The target is an AlpA family phage regulatory protein from Acidovorax.

Target sequence: MNHSPAFEGTLINRKTVQELTHKCPASIHNALNAKGPYFDPDFPRPIKLGMGRGNYWIEEEVRVWLAKQVALSRQPLRKGGAHN

Starting antibody Fv, with heavy chain (HC) and light chain (LC) each numbered sequentially: VH: DVQLQESGPSLVKPSQTLSLTCSVTGDSITSDGWSWIRKFPGNRLEYMGYVTQSGGTYYNPSLKSRISITRDTSKNQYYLDLNSVTTEDTATYYCANDDLDYWGQGTLVTVSA VL: DIVLTQSPATLSVTPGNSVSLSCRASQSVEDELHWYQQKSHESPRLLIKYASERDSGIPSRFSGSGSGTDFTLSINSVETEDFGMYFCQQDYDDPETFGGGTKLEIK

Predicted starting complex, target first:
């Protein structure tokens, strides 16, 4: 049973994802909806653990996504263009 | 095996602060988020707010200026403070986990002069 | 706030008969609609999650259907232990909200 590495990521719930990303619940739903106009294929998908409604995210995946959003936001208007 | 139990006063005077404790056993409070819900006479339920695994909070806008939710991870407890209560705050108060699949038994709080 | 309107407010039924309880949302909640039972002097109990998924241990006579704005809880062959209050709840958007409830009572 324990001959594989243990899972080492941090599990967080949707409300913590909301806090970290500043997304409202609807924005999270829209990012995950493959058929919607706001679908984001890079947005981390939840995993289901335990009984009940326990959907979780891996915090590290959420933070990687955040870093990508910051980088995209800071791209120049023209790649290699004017920096004035 | 997660169990929640509300505790606190059953009678509070108008204008005072209502303070309740939720004691959690069977799991660490850092492994989930935690909520307060109340049920008014007449069976209306109101979601009051939550505290996240990281300690962030959300408060129902109807209560935002009056409500505070905090936690003490060393005691495995989280708390409700509701300021400036009126008789309209008379209700049964429940603590629950984030997904509302584990609930305390509820505690009736009456606000009366 | 997303308003959940439950109907009827009271439903009288003879044990053995089947019933349907309605919950209507003021805007789409997709499938983020959940059903709770609350018997006298008890805490709410989760019955149906995500519109149609029974929680663990819930008898198969309970079923849920719907999506978007119109949702139904069905109880096939009501038993005496089923009498009590039934609430729908959404967590699609903040604040989370509950319906006004349907009281299921013996006819």
């Amino acid at each position: 049973m324990n001959h594989s590495p243990a899972f080492e990521g941090t599990l967080i719930n949707r409300k913590t994802v909301q806090e970290l990303t500043h997304k409202c619940p609807a924005s999270i739903h829209n990012a995950l909806n493959a058929k919607g106009p706001y679908f984001d294929p890079d947005f981390p998908r939840p995993i289901k653990l335990g009984m009940g409604r326990g959907n979780y995210w891996i915090e590290e995946e959420v933070r990687v996504w955040l870093a990508k959003q910051v980088a995209l936001s800071r791209q120049p208007l023209r790649k290699g263009g004017a920096h004035n | 095996d997660v169990q929640l139990q509300e505790s606190g006063p059953s009678l509070v005077k108008p204008s005072q602060t209502l303070s309740l404790t939720c004691s959690v056993t069977g799991d660490s409070i850092t492994s989930d988020g935690w909520s307060w819900i109340r049920k008014f006479p007449g069976n209306r339920l109101e979601y009051m707010g939550y505290v996240t695994q990281s300690g962030g909070t959300y408060y129902n806008p109807s209560l935002k200026s009056r409500i505070s939710i905090t936690r003490d991870t060393s005691k495995n407890q989280y708390y409700l403070d509701l300021n400036s209560v009126t008789t309209e705050d008379t209700a049964t108060y429940y603590c629950a986990n984030d997904d509302l699949d584990y609930w305390g038994q509820g505690t009736l709080v009456t606000v009366s002069a | 706030d997303i308003v959940l309107t439950q109907s009827p407010a009271t439903l009288s039924v003879t044990p053995g008969n089947s019933v349907s309880l309605s919950c209507r949302a003021s805007q789409s909640v997709e499938d983020e609609l959940h059903w709770y039972q609350q018997k006298s002097h008890e805490s709410p109990r989760l019955l149906i999650k995500y519109a149609s998924e029974r929680d663990s241990g819930i008898p198969s006579r309970f079923s849920g259907s719907g999506s978007g704005t119109d949702f139904t809880l069905s109880i096939n062959s009501v038993e005496t232990e089923d009498f009590g209050m039934y609430f729908c709840q959404q967590d699609y958007d903040d604040p989370e909200t509950f319906g006004g409830g349907t009281k299921l009572e013996i006819k």

Nothing here is measured in a lab: structures are computed, and each effect is judged from the predicted interface.

## Candidate 1

HC Gly56→Ser changes a CDR-H2 residue that grazes target Glu19. The candidate scores level with the starting design, which remains the parent sequence. The serine packs against Glu19 and hydrogen-bonds to it, but HC Thr52 and Ser54 already bond to that carboxylate, so another donor may add little.

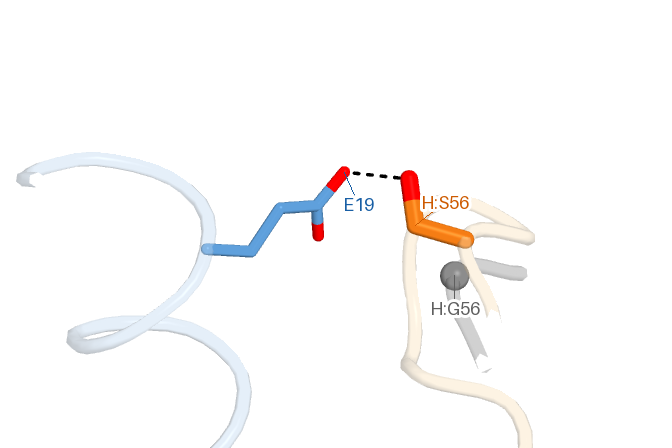
HC Gly56→Ser beside target Glu19, with the old residue gray, the new one orange and the target blue. Here and below, any dashes link polar atoms that lie close in one sampled model; only those that persist from model to model count as bonds in the text.

## Candidate 2

In LC Lys49→Tyr + LC Asp94→Thr, the framework lysine sits near the like charge of target Lys48, and the CDR-L3 aspartate hydrogen-bonds to target Gln18. Predicted binding is essentially unchanged, and neither mutation is kept. The tyrosine packs on the target loop at Gly52 and Arg53, while the threonine only brushes Gln18. A gain and a loss may cancel.

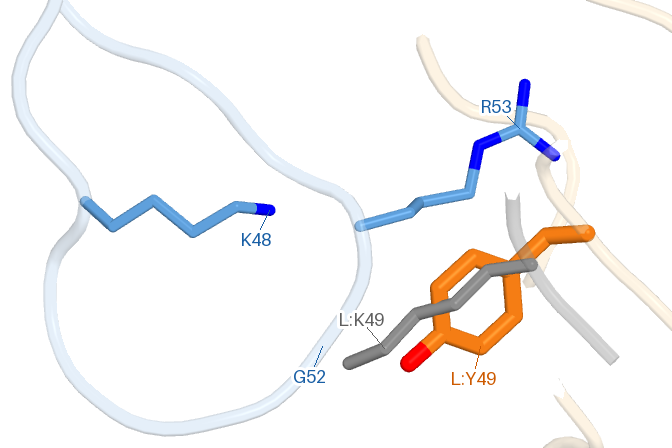
LC Lys49→Tyr with target Lys48, Gly52 and Arg53.

## Candidate 3

LC Ser56→Asn alters a CDR-L2 residue in faint contact with target Met51. The score holds steady, and the parent sequence stays. The asparagine finds no lasting partner, suggesting that this position lies at the margin of the interface.

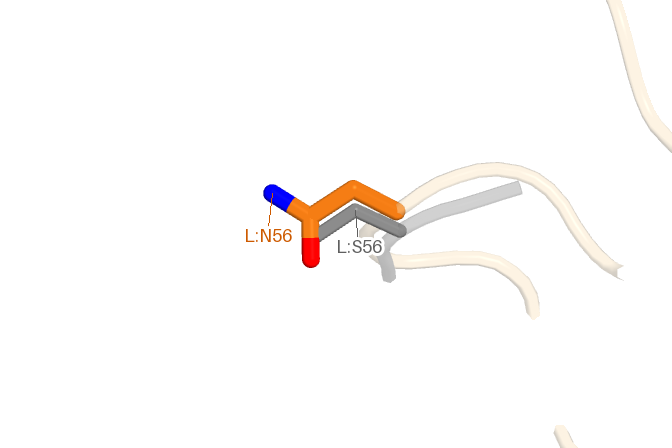
LC Ser56→Asn, with the old binder laid onto the new pose and no target residue close enough to draw.

## Candidate 4

HC Ser54→Tyr replaces a CDR-H2 serine that hydrogen-bonds to target Glu19. The mutation is predicted to improve binding, and this candidate becomes the parent sequence. The ring packs on target Ile12, Thr16 and Glu59, and the tyrosine hydrogen-bonds to Glu59. It probably helps by covering surface that serine cannot reach while still offering a hydroxyl to an acidic partner.

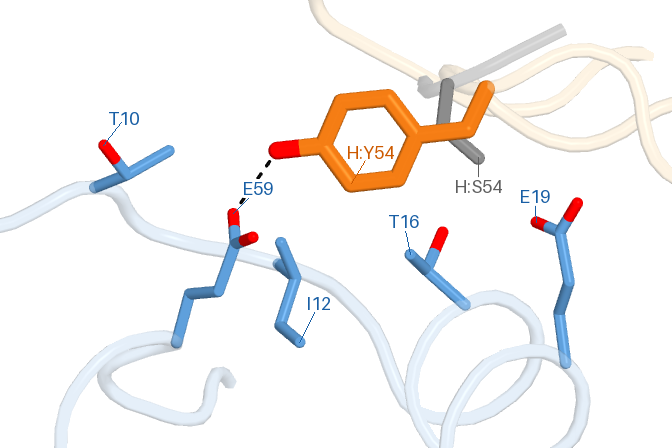
HC Ser54→Tyr among target Thr10, Ile12, Thr16, Glu19 and Glu59.

## Candidate 5

Next comes LC Lys49→Tyr + LC Asp94→Glu. In the current parent sequence, the lysine packs on target Gly52 and bonds to its backbone, while the aspartate rests on target Pro25. Predicted binding is stronger, and both mutations are carried forward.

The tyrosine keeps the Gly52 contacts and adds packing on target Arg53. The longer glutamate reaches target Gln18 for a hydrogen bond without leaving Pro25. Either could help, and because the background differs from candidate 2, that comparison cannot assign the credit.

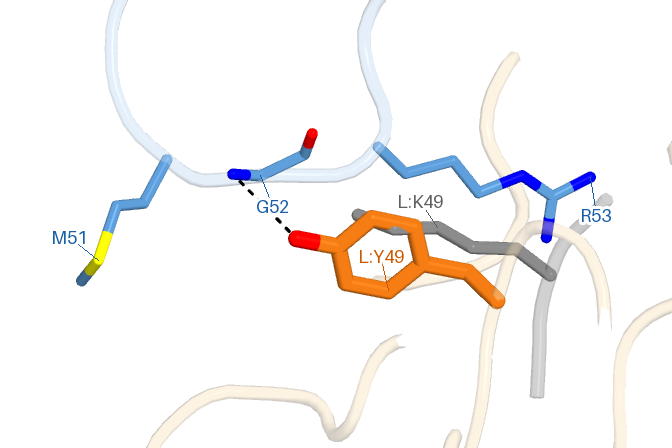
LC Lys49→Tyr with target Met51, Gly52 and Arg53.

## Candidate 6

HC Asp99→Tyr + LC His34→Asp changes a CDR-H3 and a CDR-L1 residue, both of which pack on target Arg53 and hydrogen-bond with it. The candidate scores far below the parent sequence and is dropped. No reliable pose emerges, so new contacts cannot be read. Disturbing two neighbors of Arg53 at once may spoil its fit, but either mutation could be responsible.

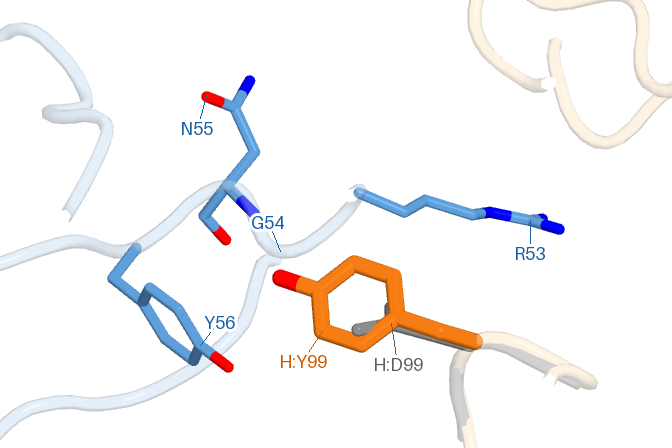
HC Asp99→Tyr laid onto the earlier design's pose, with target Arg53, Gly54, Asn55 and Tyr56.

## Candidate 7

HC Tyr54→Ser + LC Tyr92→Arg removes two rings. The first contacts target Thr16 and Glu59; the second, in CDR-L3, packs on target His29 and shares a backbone hydrogen bond with it. The pair is predicted to impair binding severely and is not kept.

The serine returns to target Glu19, while the arginine contacts target Ala26, His29 and Asn30. Given candidate 4, losing the HC tyrosine is the likelier cause, although the arginine's share is not isolated.

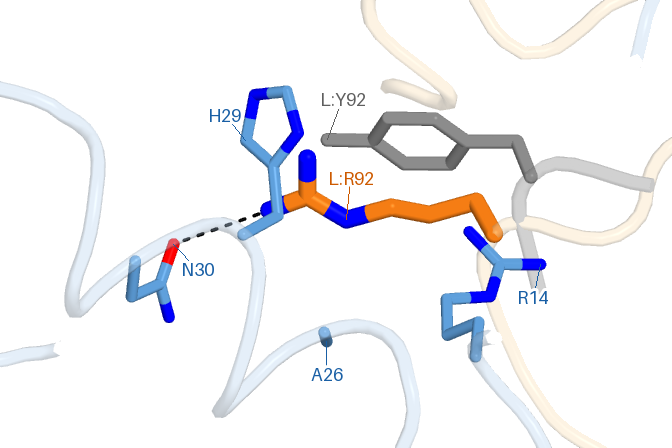
LC Tyr92→Arg with target Arg14, Ala26, His29 and Asn30.

## Candidate 8

LC Tyr49→Phe + LC Asp91→Asn removes a hydroxyl and a charge. The tyrosine bonds to the backbone of target Gly52, and the CDR-L3 aspartate forms a salt bridge with target Arg53. Predicted binding hardly moves, so the parent sequence stands. Both interactions disappear, but phenylalanine still packs on Gly52 and Arg53, and asparagine retains a backbone hydrogen bond with target Arg14. Preserving shape may be enough here.

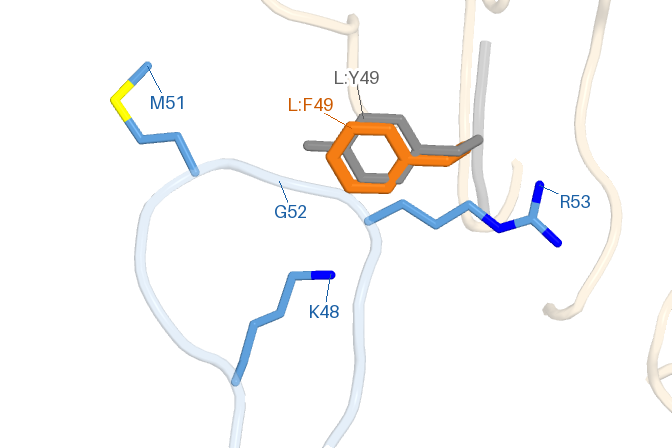
LC Tyr49→Phe with target Lys48, Met51, Gly52 and Arg53.

## Candidate 9

HC Tyr54→Asp replaces the residue that packs on target Thr16 and Glu59 and hydrogen-bonds to the latter. It is predicted to destabilize the complex greatly, and the tyrosine stays. The aspartate gives up that packing and places a negative charge near target Glu19 and Glu59. Lost surface and repulsion probably both contribute.

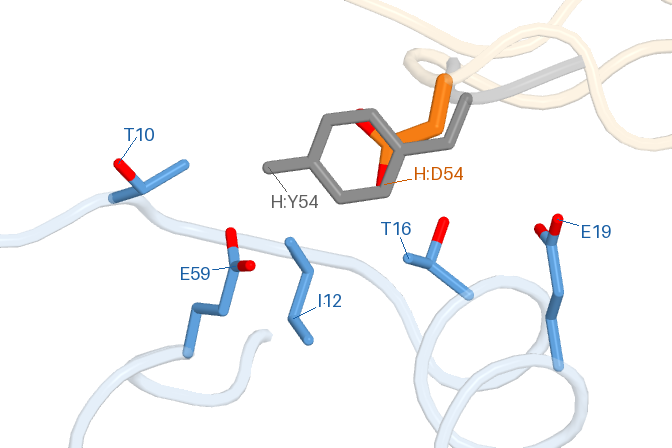
HC Tyr54→Asp among target Thr10, Ile12, Thr16, Glu19 and Glu59.

## Candidate 10

In HC Gly55→Leu + HC Asp98→Ser, the CDR-H2 glycine skims target Glu19, while the CDR-H3 aspartate bonds to target Asn13 and forms a salt bridge with target Lys15. This candidate scores below the parent sequence and is set aside.

Leucine gains no real contact. Serine still touches both partners, and the salt bridge passes to HC Asp99. The contacts leave the decline unexplained, though replacing a glycine can strain a loop.

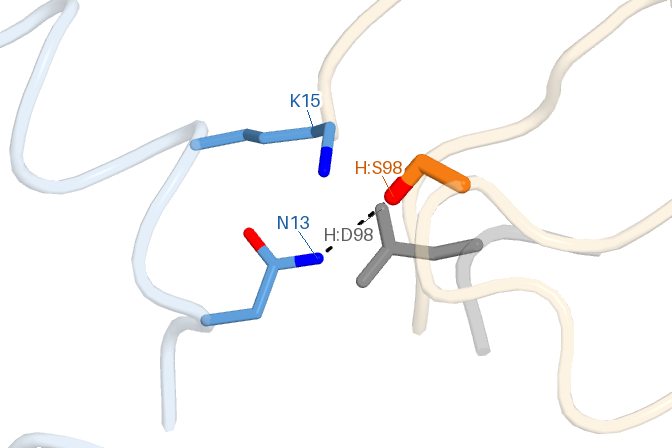
HC Asp98→Ser with target Asn13 and Lys15.

## Candidate 11

HC Asp32→Trp + HC Asp98→Thr changes a CDR-H1 residue that hardly reaches target Asn13, along with the aspartate paired with target Lys15. The two designs score alike, and the parent sequence is retained. Tryptophan packs on target Tyr56; threonine keeps the Asn13 bond and Lys15 packing without the salt bridge. Either that bridge is dispensable or the new packing offsets its loss.

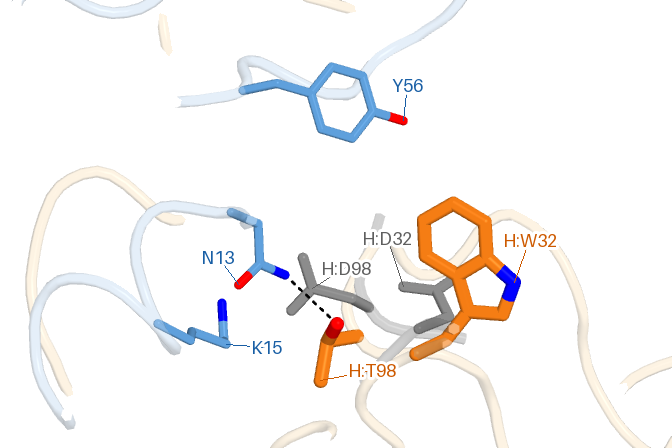
HC Asp32→Trp and HC Asp98→Thr with target Asn13, Lys15 and Tyr56.

## Candidate 12

LC Tyr49→Phe + LC Tyr92→Phe strips the hydroxyls from rings lying against target Gly52 and Arg53 and target His29, respectively. Predicted binding is comparable, and neither mutation is adopted. Both rings keep their packing, and only the bond to Gly52 is lost, so these hydroxyls appear to contribute little.

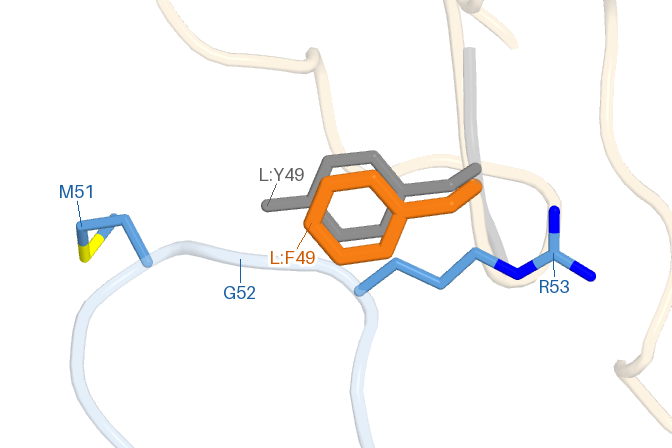
LC Tyr49→Phe beside target Met51, Gly52 and Arg53.

## Candidate 13

HC Asp99→Glu + LC Tyr92→Arg alters the aspartate lying against target Arg53 and the tyrosine on target His29. Together they are predicted to stabilize the complex, giving a new parent sequence.

One methylene longer, glutamate keeps the backbone bond with Arg53, packs on target Gly54 and hydrogen-bonds to target Asn13 and Tyr56. HC Asp32 now bonds to those last two as well. The arginine packs on target Ala26, pairs with it backbone to backbone, and bonds to target Asn30. This wider polar network plausibly explains the gain, though neither mutation is tested alone. The result also points further toward HC Tyr54→Ser as the problem in candidate 7.

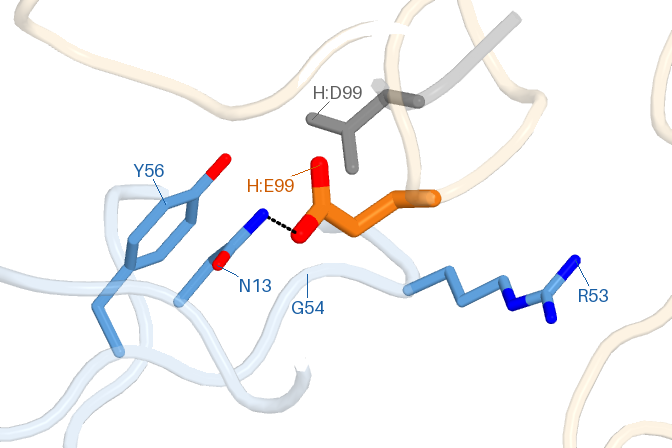
HC Asp99→Glu with target Asn13, Arg53, Gly54 and Tyr56.

## Candidate 14

LC Glu30→Ala + LC Asp93→Glu changes a CDR-L1 residue that grazes target Asn30 and Asn33 and a CDR-L3 residue with no consistent partner. There is no clear change in score, and the pair is left behind. Alanine just brushes target His29, and the new glutamate stays unengaged. A hydrogen bond to His29 shifts from LC Glu32 to LC Arg92, perhaps an even trade.

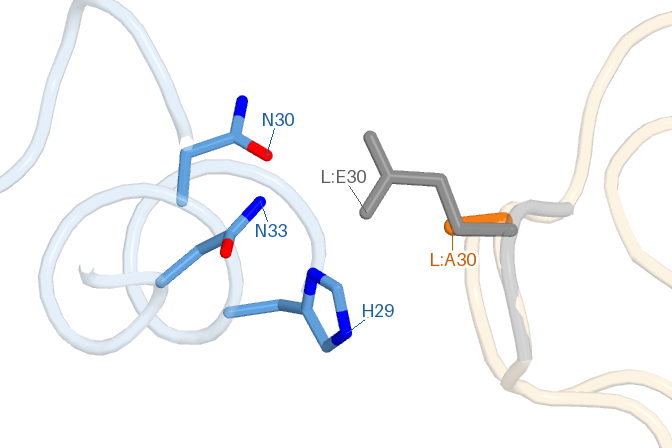
LC Glu30→Ala near target His29, Asn30 and Asn33.

## Candidate 15

LC Glu30→Ala alone removes the side chain that skims target Asn30 and Asn33. Predicted binding stays about the same, and the parent sequence keeps its glutamate. With alanine only grazing target His29, the position seems to carry little of the interface.

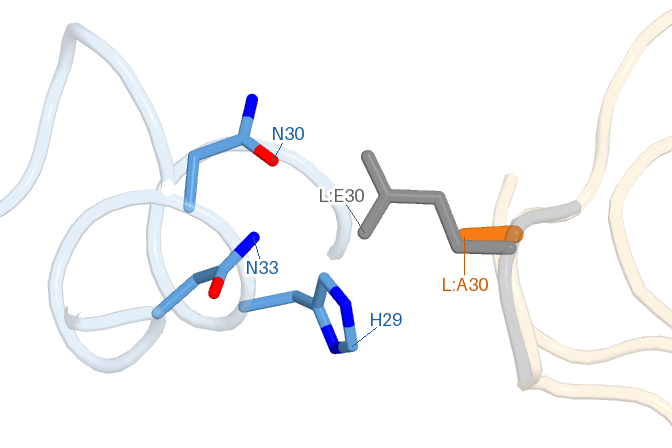
LC Glu30→Ala with target His29, Asn30 and Asn33.

## Candidate 16

HC Tyr54→Leu replaces a ring that now packs on target Thr16, Glu19, Leu20 and Glu59, with hydrogen bonds to Glu59 and target Arg63. Predicted binding is weaker, so the mutation is discarded.

Leucine keeps only the Thr16 and Leu20 packing, and HC Asp32 and Glu99 lose their bonds to target Tyr56. Hydrophobic bulk alone seems insufficient: alongside serine and aspartate, leucine suggests that this site favors both a broad ring and a polar tip.

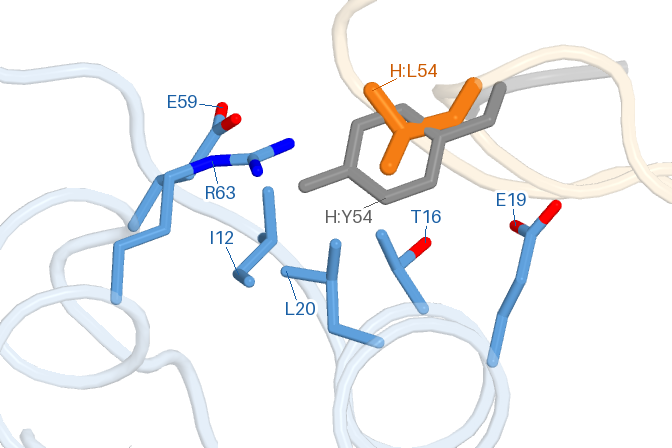
HC Tyr54→Leu among target Ile12, Thr16, Glu19, Leu20, Glu59 and Arg63.

## Candidate 17

HC Asp101→Leu + LC Tyr49→Arg changes a CDR-H3 residue in slight contact with target Arg53 and Gly54, plus the ring packed on target Gly52 and Arg53. The candidate scores far below the parent sequence, which is kept.

The binder shifts, neither new residue holds a target contact, and HC Asp32 loses target Asn13 and Tyr56. The new arginine may be repelled by the basic loop, or the aspartate may have supported the shape of CDR-H3; the pair cannot separate these explanations.

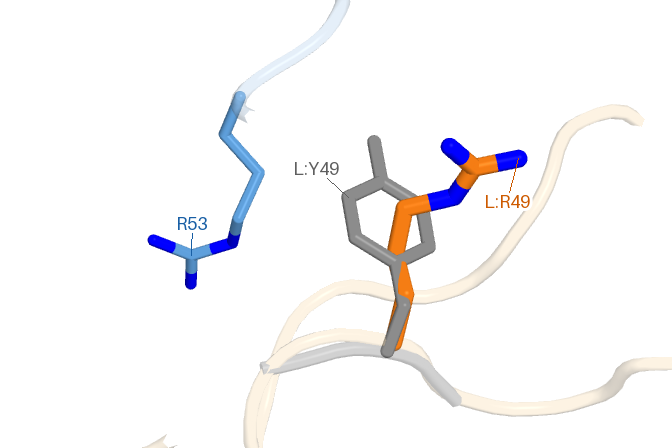
LC Tyr49→Arg near target Arg53, with the old binder laid onto the new pose.

## Candidate 18

LC Asp93→Glu lengthens a CDR-L3 side chain that has no regular target contact. It leaves predicted binding about where it was and is not retained. Glutamate finds no partner either, consistent with candidate 14.

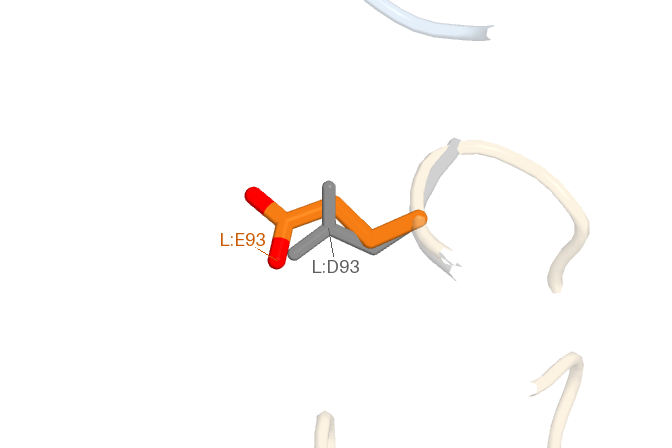
LC Asp93→Glu, with no target residue near enough to draw.

## What the target wants

The best design is candidate 13, carrying HC Ser54→Tyr + HC Asp99→Glu + LC Lys49→Tyr + LC Tyr92→Arg + LC Asp94→Glu. It scores far above the starting design, with a confidently predicted interface.

Final sequence: VH: DVQLQESGPSLVKPSQTLSLTCSVTGDSITSDGWSWIRKFPGNRLEYMGYVTQYGGTYYNPSLKSRISITRDTSKNQYYLDLNSVTTEDTATYYCANDELDYWGQGTLVTVSA VL: DIVLTQSPATLSVTPGNSVSLSCRASQSVEDELHWYQQKSHESPRLLIYYASERDSGIPSRFSGSGSGTDFTLSINSVETEDFGMYFCQQDRDEPETFGGGTKLEIK

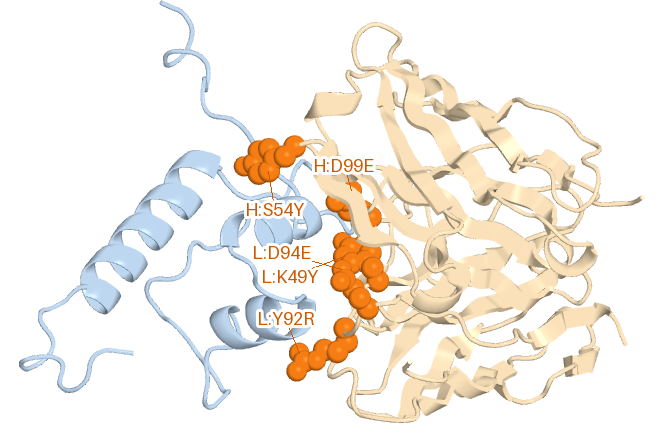
The final complex, with the target pale blue, the binder pale orange and side chains that differ from the start as orange spheres.

The predictions most clearly favor tyrosine at HC position 54, covering the target's helical surface at Thr16, Glu19 and Leu20 and bonding to Glu59 and Arg63. Serine, leucine and aspartate all fare worse.

Around target Arg53, they favor an aromatic ring at LC position 49, either tyrosine or phenylalanine, in an arrangement that includes LC His34. The best design also uses long polar side chains, each introduced as part of a pair: HC Glu99 for target Asn13 and Tyr56, LC Glu94 for target Gln18, and LC Arg92 for target Ala26 and Asn30. LC Asp91 and Glu96 supply negative charge beside the target's Arg14, Lys15 and Arg53, although the charge at LC position 91 appears replaceable.

The substitutions tried at HC position 56 and LC positions 30, 56 and 93 make little difference. The predictions argue against a small or acidic residue at HC position 54 and, less specifically, against HC Gly55→Leu + HC Asp98→Ser. They strongly disfavor two combinations around target Arg53: HC Asp99→Tyr + LC His34→Asp, and HC Asp101→Leu + LC Tyr49→Arg.